A nanobody against a ribonuclease P protein component

A phenylalanine on a strand of the target offers an aromatic landing place, with hydrophobic side chains nearby and arginines around the margins. The target is the ribonuclease P protein component from Candidatus Uhrbacteria, and the binder is a 118-residue nanobody. All structures and binding outcomes here come from computation, and none has been measured.

Target: MLTRPQRLVREEDFTRVYRRGRQARGGWLTLRVGPGLRGQTRFGIVVPNAVVARAVNRNRIRRQLRALIAHEFSTFPNGFDCIFQVHASPPRTMAEIKAEFMQVREKLNRHS

Starting nanobody: QVQLVQSGGGLVQAGGSLRLSCAASVRIPDLVYIGWYRQAPGKQRELVADIHLFGGTNYADSGKGRFTISRDNAKNTVYLQMNRLKPEDTAVYYCHARLGFFSRETAWGQGTQVTVSS

Computed backbone of the complex, before any changes:
């Protein structure tokens, strides 16, 4: 059951999740889950230049989010495509990033 | 809380067909997954098929090509159509639902015996 998270890379897969998915929005991070390919769930991370201007900062938040995905989504069910989108300026510390990550994770888990 | 009430099952000759039903106390799209597991005597419970809230289906290799899962959202019911049944399909079949993406909350149906004679 435990598989390494796979990357979501194709534009049409992102578009499908945006159109058909469910979302949980936090202060700076949005998690979207939509229909995926049969089998492993895939994850994408979107950090727009307009939101995080410097590449070093974009690369840092991507690494931090990938680490959290690998750890906190290890039991996530198969068959979905997930997108983490940074929509506002993220904090710098891993503790603050994890707090928001867990908030959107919890919001997604609730059915409403 | 979520209740799953099963119907169908029984004794059938090899090569025959059965349709299992599972009625849920909530709307099917409100469940992350709903589907079927089975347990043969002396074996571990194994997935047979499921369908997720966006409508995608998943099948175990043992029943692939012979079994079809479907849903009727108006009736809050999922069906497992089992064709070309074999003696090795003999098991207790359980409807199973997962309520949240990270929740441990699941629901099981009461089980129904399927017996395939040669």
């Amino acid at each position: 059951m435990l598989t390494r998270p796979q990357r979501l890379v194709r534009e049409e897969d992102f578009t499908r999740v945006y159109r058909r998915g469910r979302q949980a929005r936090g202060g700076w991070l949005t998690l979207r889950v939509g229909p995926g390919l049969r089998g492993q769930t895939r994850f994408g991370i979107v950090v727009p230049n307009a939101v995080v201007a410097r590449a070093v900062n974009r690369n840092r938040i991507r690494r931090q989010l990938r680490a959290l995905i690998a750890h906190e989504f290890s039991t996530f069910p198969n068959g979905f495509d997930c997108i983490f989108q940074v929509h506002a300026s993220p904090p710098r510390t891993m503790a603050e990033i994890k707090a928001e990550f867990m908030q959107v994770r919890e919001k997604l888990n609730r059915h409403s | 809380q979520v209740q799953l009430v099963q119907s169908g099952g029984g004794l059938v000759q090899a090569g025959g067909s059965l349709r299992l039903s599972c009625a849920a106390s909530v709307r099917i799209p409100d469940l992350v997954y709903i589907g079927w597991y089975r347990q043969a005597p002396g074996k571990q419970r194994e997935l047979v098929a499921d369908i997720h809230l966006f409508g995608g289906t998943n099948y175990a290799d043992s029943g692939k090509g012979r079994f079809t899962i479907s849903r009727d959202n108006a009736k809050n019911t999922v069906y497992l159509q089992m064709n070309r049944l074999k003696p090795e399909d003999t098991a207790v079949y359980y409807c199973h639902a997962r309520l949240g993406f990270f929740s441990r909350e699941t629901a099981w149906g009461q089980g129904t015996q399927v017996t395939v004679s040669s």

Numbering runs sequentially along each chain rather than by an antibody scheme. At the start, the binder's Val32, Tyr33, His52, Leu53, Phe54 and Phe101 gather around that phenylalanine, the target's Phe80. Each variant is made from the best design so far, the parent, and compared with it. Substitutions always refer to the binder.

Asp30→Leu, Thr57→Trp, Arg98→Val and Phe101→Arg together render the binder far less potent in the prediction. In the parent, Asp30 rests on the target's His111, Arg98 lies against its Pro77, and Thr57 has no steady partner. Phe101, in CDR3, contacts the target's Val33, Phe76, Pro77, Phe80 and Leu108. The variant has no reliable pose. A charge would suit that greasy patch poorly, though any of the substitutions could contribute.

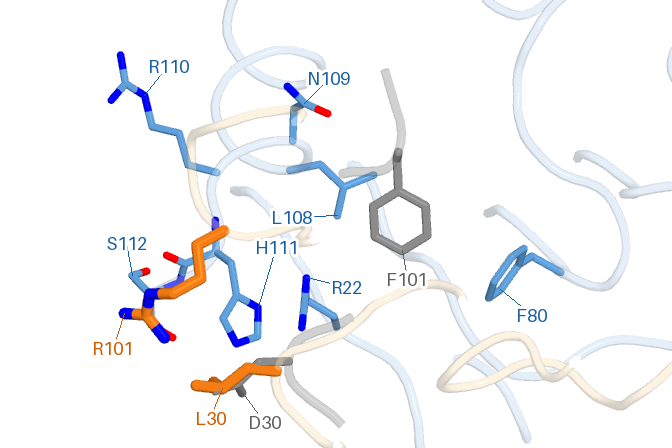
Phe101→Arg and Asp30→Leu laid onto the parent's pose near the target's Phe80, Leu108 and His111, with old side chains gray, new ones orange and target residues blue. In every panel, a dashed line is a polar contact in that particular model; the description keeps to bonds found in a majority of the models.

Against the target, Asp30→Thr with Phe101→Ile makes for a worse predicted binder. Again the model cannot place it with confidence. Isoleucine keeps position 101 hydrophobic, so the patch may need the breadth of a ring, but the change beside the target's His111 confounds that reading.

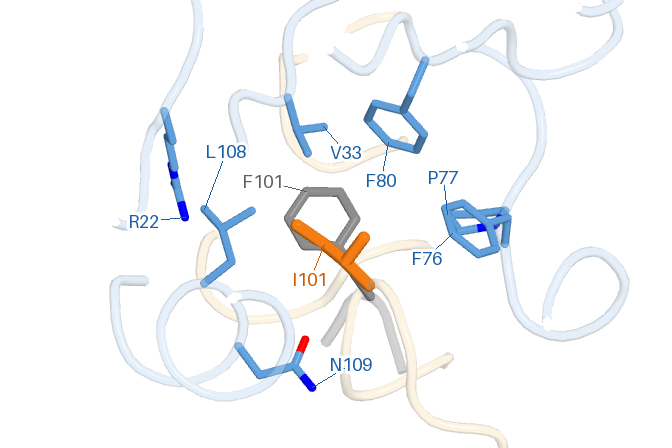
Phe101→Ile with the target's Val33, Phe76, Pro77, Phe80 and Leu108.

The variant with Phe54→Pro and Tyr59→Glu is predicted to be strongly affinity-lowering. Phe54, in CDR2, normally covers the target's Gly21, Val33, Gly34, Pro35 and Phe80, whereas Tyr59 only grazes its Arg38. No convincing complex emerges. Glycines leave backbone exposed for a flat ring to lie on, and proline probably cannot cover that surface.

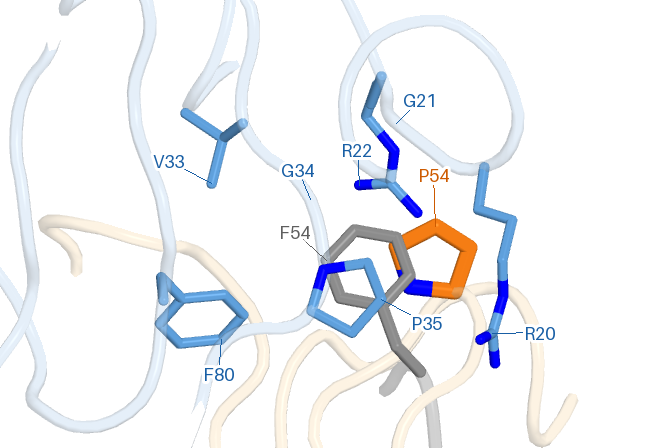
Phe54→Pro with the target's Gly21, Val33, Gly34, Pro35 and Phe80.

For Pro29→Ser with Val32→Pro, the computed outcome is positive for binding, and this becomes the parent. Pro29 only brushed the target's Arg22, while Ser29 hydrogen-bonds to it through its backbone. Pro32 stays on Phe80, as the valine did. The binder's Asp30 gains a salt bridge to Arg22, and its Arg104 settles against the target's Thr75. Moving the proline may reposition CDR1 so that its acid reaches the arginine.

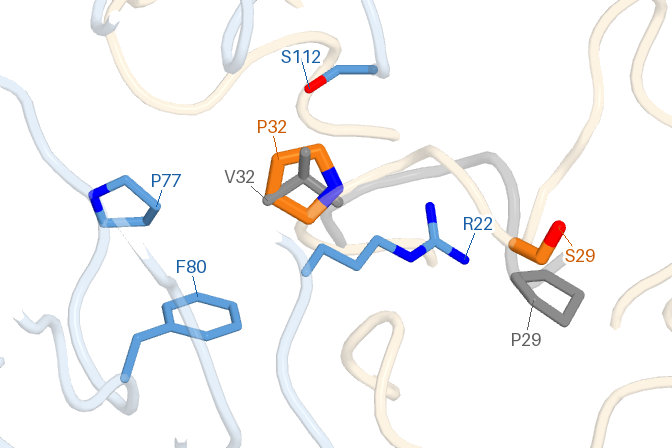
Val32→Pro and Pro29→Ser with the target's Arg22, Pro77 and Phe80.

Once Pro32→Val and Arg98→His are made, the binder is expected to grip more loosely than the parent. Val32 still reaches the target's Phe80 and adds Pro77. Arg98, however, hydrogen-bonded to the backbone of the target's Thr75 and lay along Pro77, and the shorter histidine scarcely reaches either. The binder's Phe102 also leaves the target's Leu31 and Phe73, suggesting that arginine's length helps seat CDR3.

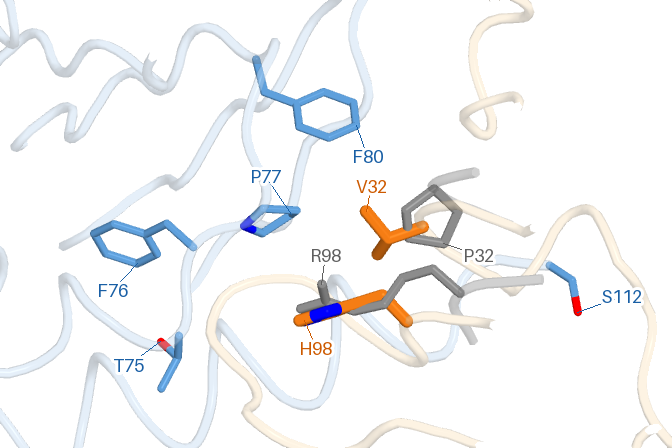
Arg98→His and Pro32→Val with the target's Thr75, Pro77 and Phe80.

Gly56→Ser with Phe102→Trp renders the binder neither more nor less potent in the model, so the parent stays. Position 56, previously free, gains a backbone hydrogen bond to the target's Arg38. Trp102 keeps the phenylalanine's contacts with the target's Phe73, Phe76, Arg105 and Leu108, exchanges Leu31 for Asn109, and bonds through its backbone to Thr75. Meanwhile the binder's Tyr33 slips off Phe80 and its Phe101 off Val33, so gains and losses may cancel.

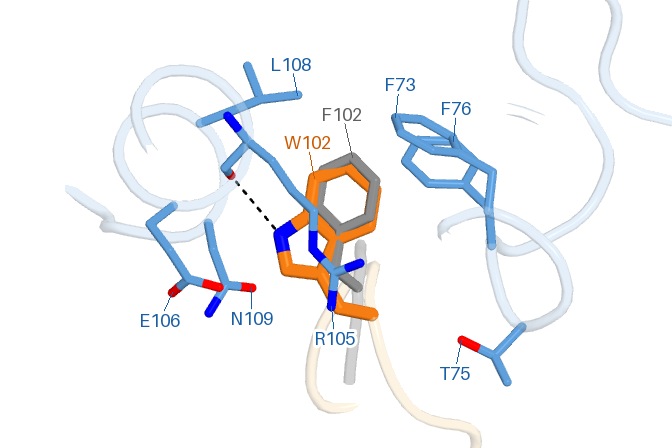
Phe102→Trp with the target's Phe73, Phe76, Arg105, Leu108 and Asn109.

Gly100→Arg with Ser103→Thr makes for an essentially unchanged binder by prediction, and neither is kept. Where glycine only skimmed the target's Asn109, arginine leans on it and hydrogen-bonds to its backbone. Thr103 is as marginal to the target's Thr75 as serine was. The binder's Phe102 gains a bond to Thr75 but loses Phe73, perhaps offsetting the added contact.

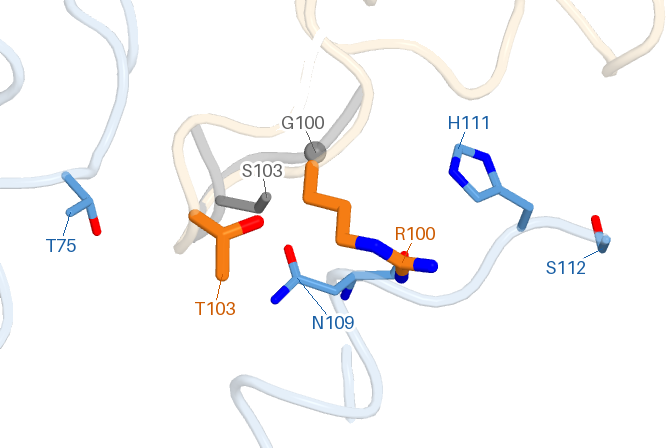
Gly100→Arg and Ser103→Thr with the target's Thr75, Asn109 and His111.

The variant carrying Phe101→Ile and Phe102→Leu is computed to be sharply affinity-lowering. The parent's paired rings spread from the target's Val33 and Phe80 across Phe76 to the helical Phe73 and Leu108. With smaller aliphatic side chains there is no dependable pose, which suggests that hydrophobicity alone is insufficient here.

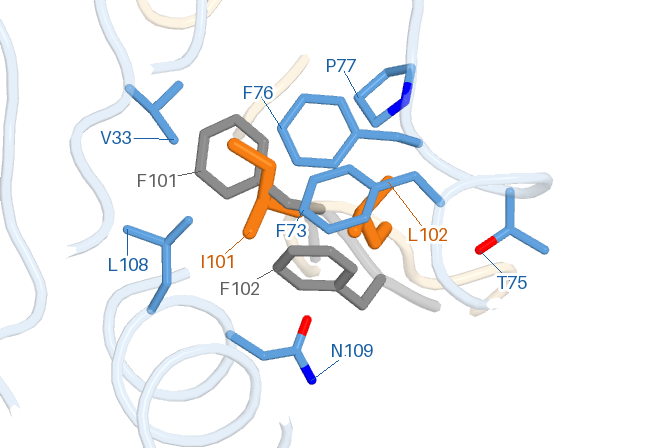
Phe102→Leu and Phe101→Ile laid onto the parent's pose by the target's Val33, Phe73, Phe76 and Leu108.

For Ser29→Pro, His52→Asn, Phe101→Pro and Ser103→Thr, the computed outcome is strongly negative for binding. The complex is too uncertain to read. In the parent, Ser29 bonds to the target's Arg22, His52 touches Phe80, and Ser103 contributes little. I suspect position 101 most, since proline lacks both the aromatic ring and the backbone NH, and that backbone hydrogen-bonded to the target's Asn109.

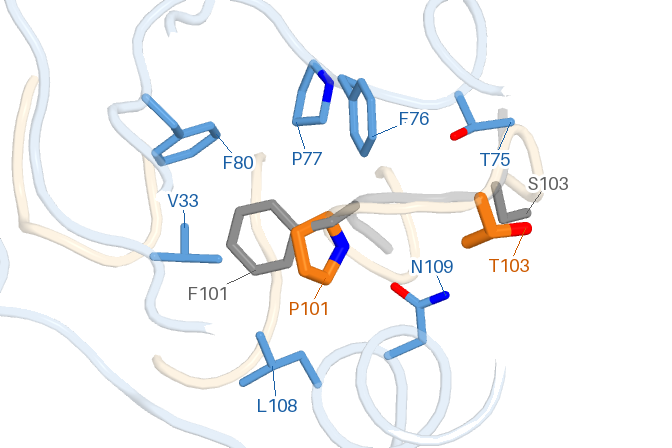
Phe101→Pro and Ser103→Thr with the target's Thr75, Phe76, Phe80 and Asn109.

Once Arg27→Gln and Phe102→Trp are made, the binder is predicted to grip more tightly, and both are carried forward. Position 27 has no steady target contact either way. Trp102 again trades the target's Leu31 for Asn109 and bonds to Thr75, and its indole NH, which phenylalanine lacks, bonds to the backbone of Arg105. This time the binder's Tyr33 and Phe101 keep their contacts. Since tryptophan gave no gain alongside Ser56, its benefit may depend on context, or Gln27 may help indirectly.

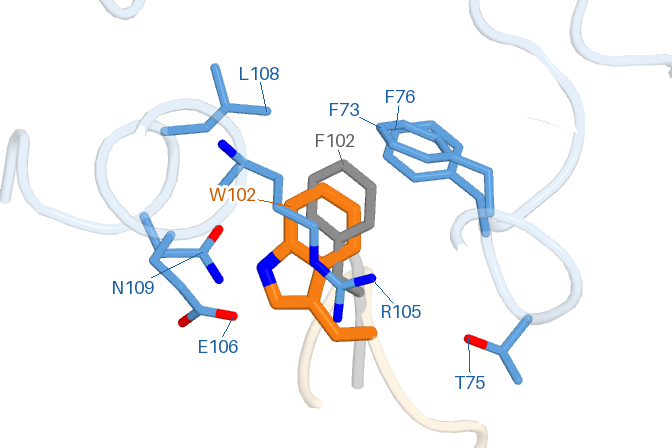
Phe102→Trp with the target's Phe73, Thr75, Phe76, Arg105 and Asn109.

Tyr33→Asp with Phe54→Leu renders the modelled binder far less potent. Tyr33 lay across the target's Pro77, Asn78 and Phe80, hydrogen-bonding to the Asn78 backbone, while Phe54 covered the surface around Gly34. No trustworthy pose survives. Both rings flanking Phe80 go at once, and a short acid seems a poor match for this largely nonpolar spot.

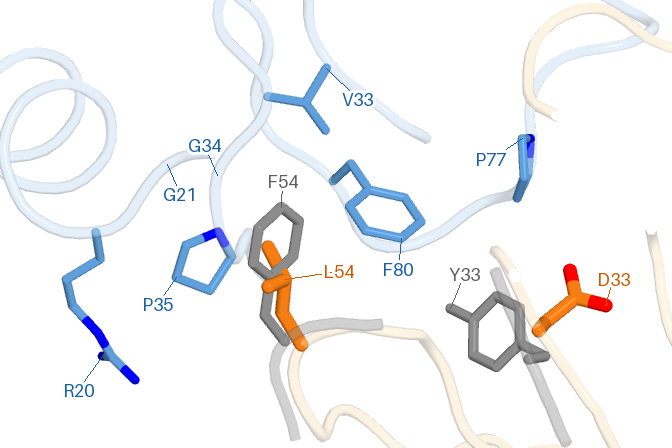
Phe54→Leu and Tyr33→Asp with the target's Gly34, Pro35, Pro77 and Phe80.

Against the target, Asp30→Gln with Arg98→Gly makes for a worse binder in the calculation. Gln30 touches the target's His111, but reduces the salt bridge with Arg22 to a neutral hydrogen bond. Glycine gives up Arg98's hold on the target's Thr75 and Pro77. The binder's Tyr33 also loses Phe80 and its bond to Asn78. Either substitution could account for the decline.

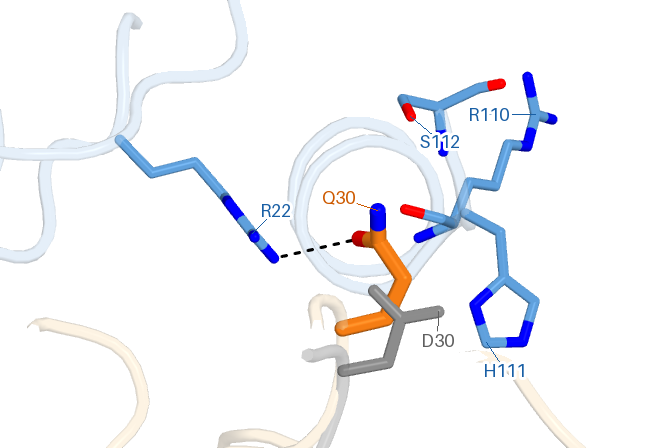
Asp30→Gln with the target's Arg22 and His111.

The variant with Gly56→Asp and Leu99→Val is predicted to be affinity-lowering. Position 56 makes no steady contact before or after, and Val99 just grazes the target's His111 where leucine had no partner. The contacts do not explain this result, although CDR2 may prefer the backbone freedom of glycine.

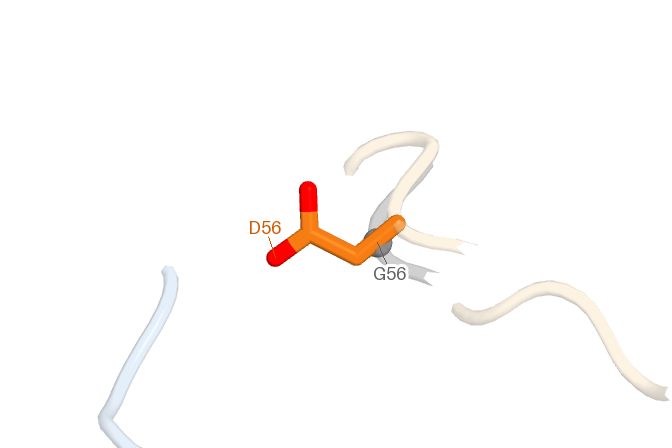
Gly56→Asp, with no target residue close enough to be drawn.

For Tyr33→Leu with Leu53→Ile, the computed outcome is heavily negative for binding. Ile53 keeps leucine's contacts with the target's Arg22 and Phe80. Leu33 retains only Pro77, losing Phe80 and the hydrogen bond to Asn78. The binder's Pro32 also leaves Phe80, and its Ser29 releases Arg22. This looks like CDR1 loosening without the tyrosine, though isoleucine's branching could play a part.

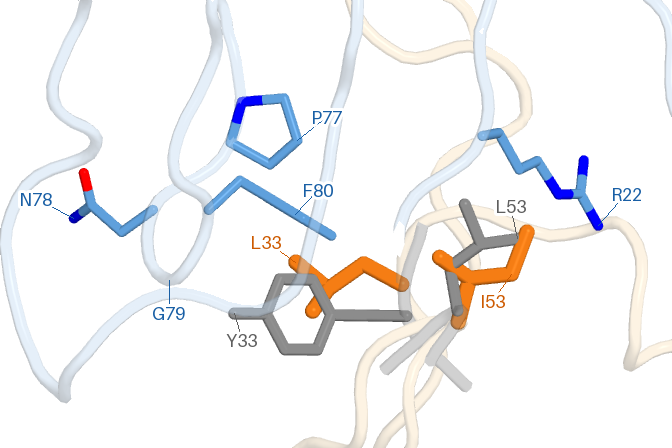
Tyr33→Leu and Leu53→Ile with the target's Arg22, Pro77, Asn78 and Phe80.

Once Gln27→Arg, Ser29→Pro, Pro32→Val and His52→Asn are made, the binder is expected to grip about as tightly as the parent, which is retained. Position 27 remains free, Pro29 keeps the backbone bond to the target's Arg22, Val32 holds Pro77 and Phe80, and Asn52 touches Phe80 as histidine did. Trp102 switches its hydrogen bonds from the target's Thr75 and Arg105 to Glu72 and Asn109. The starting CDR1 is thus restored at no net cost, so Ser29 and Pro32 appear dispensable in this setting.

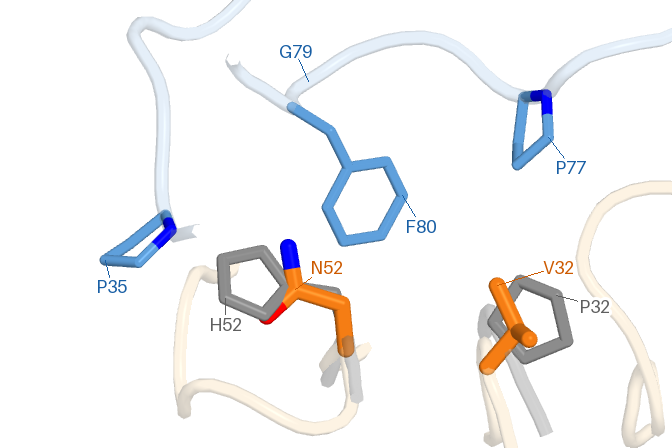
Pro32→Val and His52→Asn with the target's Pro35, Pro77 and Phe80.

Gln27→Arg, His52→Asn, Leu99→Val and Gly100→Ala render the binder more potent by prediction, giving a new parent. Arg27 stays clear of the target, Asn52 keeps Phe80, and Trp102 makes the same switch to Glu72 and Asn109. Positions 99 and 100 had no steady partners; now Val99 bonds through its backbone to the target's His111, and Ala100 brushes Asn109. They may steady CDR3, but neither is isolated, and Val99 also appeared in the weaker variant with Asp56.

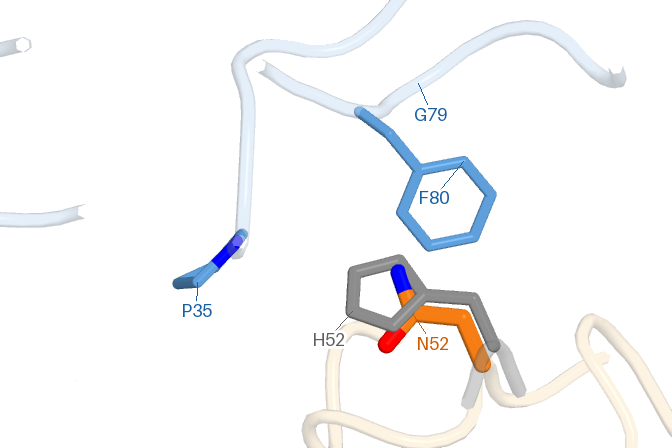
His52→Asn with the target's Pro35, Gly79 and Phe80.

Leu31→Phe, Tyr33→Met, Asn52→Thr and Phe54→Tyr make for a worse predicted binder. The binder's position 31 loses its faint contact with the target's His111, while Thr52 stays on Phe80. Tyr54 keeps most of the phenylalanine's footprint and hydrogen-bonds to the backbone of the target's Arg22 and Val33. Met33, however, loses Phe80 and the bond to Asn78, and hardly reaches Pro77, making it the likeliest cause.

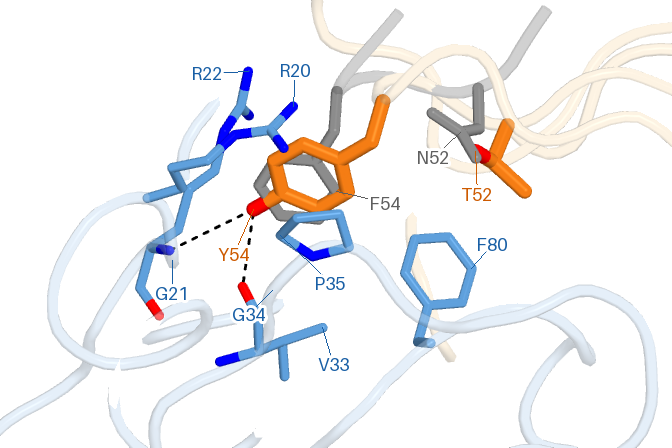
Phe54→Tyr and Asn52→Thr with the target's Arg22, Val33, Gly34 and Phe80.

The best design overall is therefore the standing parent, which differs from the start by Pro29→Ser, Val32→Pro, His52→Asn, Leu99→Val, Gly100→Ala and Phe102→Trp. It is predicted to bind far better than the start, with moderate confidence in the interface.

Final nanobody: QVQLVQSGGGLVQAGGSLRLSCAASVRISDLPYIGWYRQAPGKQRELVADINLFGGTNYADSGKGRFTISRDNAKNTVYLQMNRLKPEDTAVYYCHARVAFWSRETAWGQGTQVTVSS

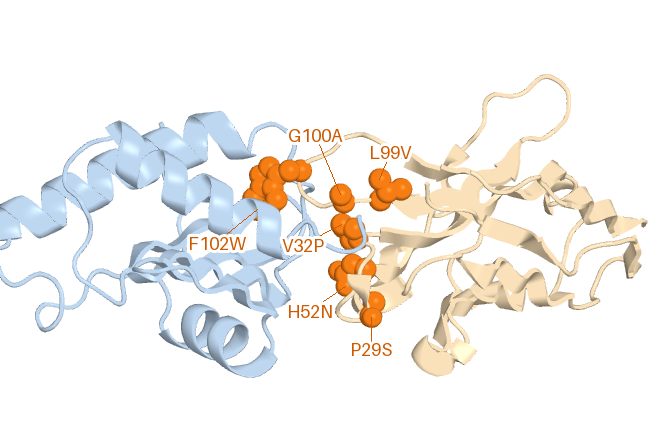
The whole final complex, with the target pale blue, the binder pale orange and side chains that differ from the start as orange spheres.

On this target, the predictions favor aromatic rings around Phe80 and the adjoining hydrophobic patch. The binder's Phe101 spans the target's Val33, Phe76, Pro77 and Phe80, and a large ring at 102, here tryptophan, extends that cover to Phe73 and Leu108. Phe54 lies flat over the target's Gly34 and Pro35, while Tyr33 combines packing with a hydrogen bond to the Asn78 backbone. At the margins, the predictions favor an acid at binder position 30 facing the target's Arg22, and a long arginine at 98 reaching the Thr75 backbone. Binder positions 27, 29, 32 and 52 look more forgiving.

They disfavor replacing the rings at 33, 54 or 101 with aliphatic, charged or proline side chains, and shortening Arg98. Replacing Gly56 never accompanied a gain. Because substitutions always came in groups, these preferences are inferences, but they agree that extra peripheral hydrogen bonds are worth little unless the aromatic core stays seated.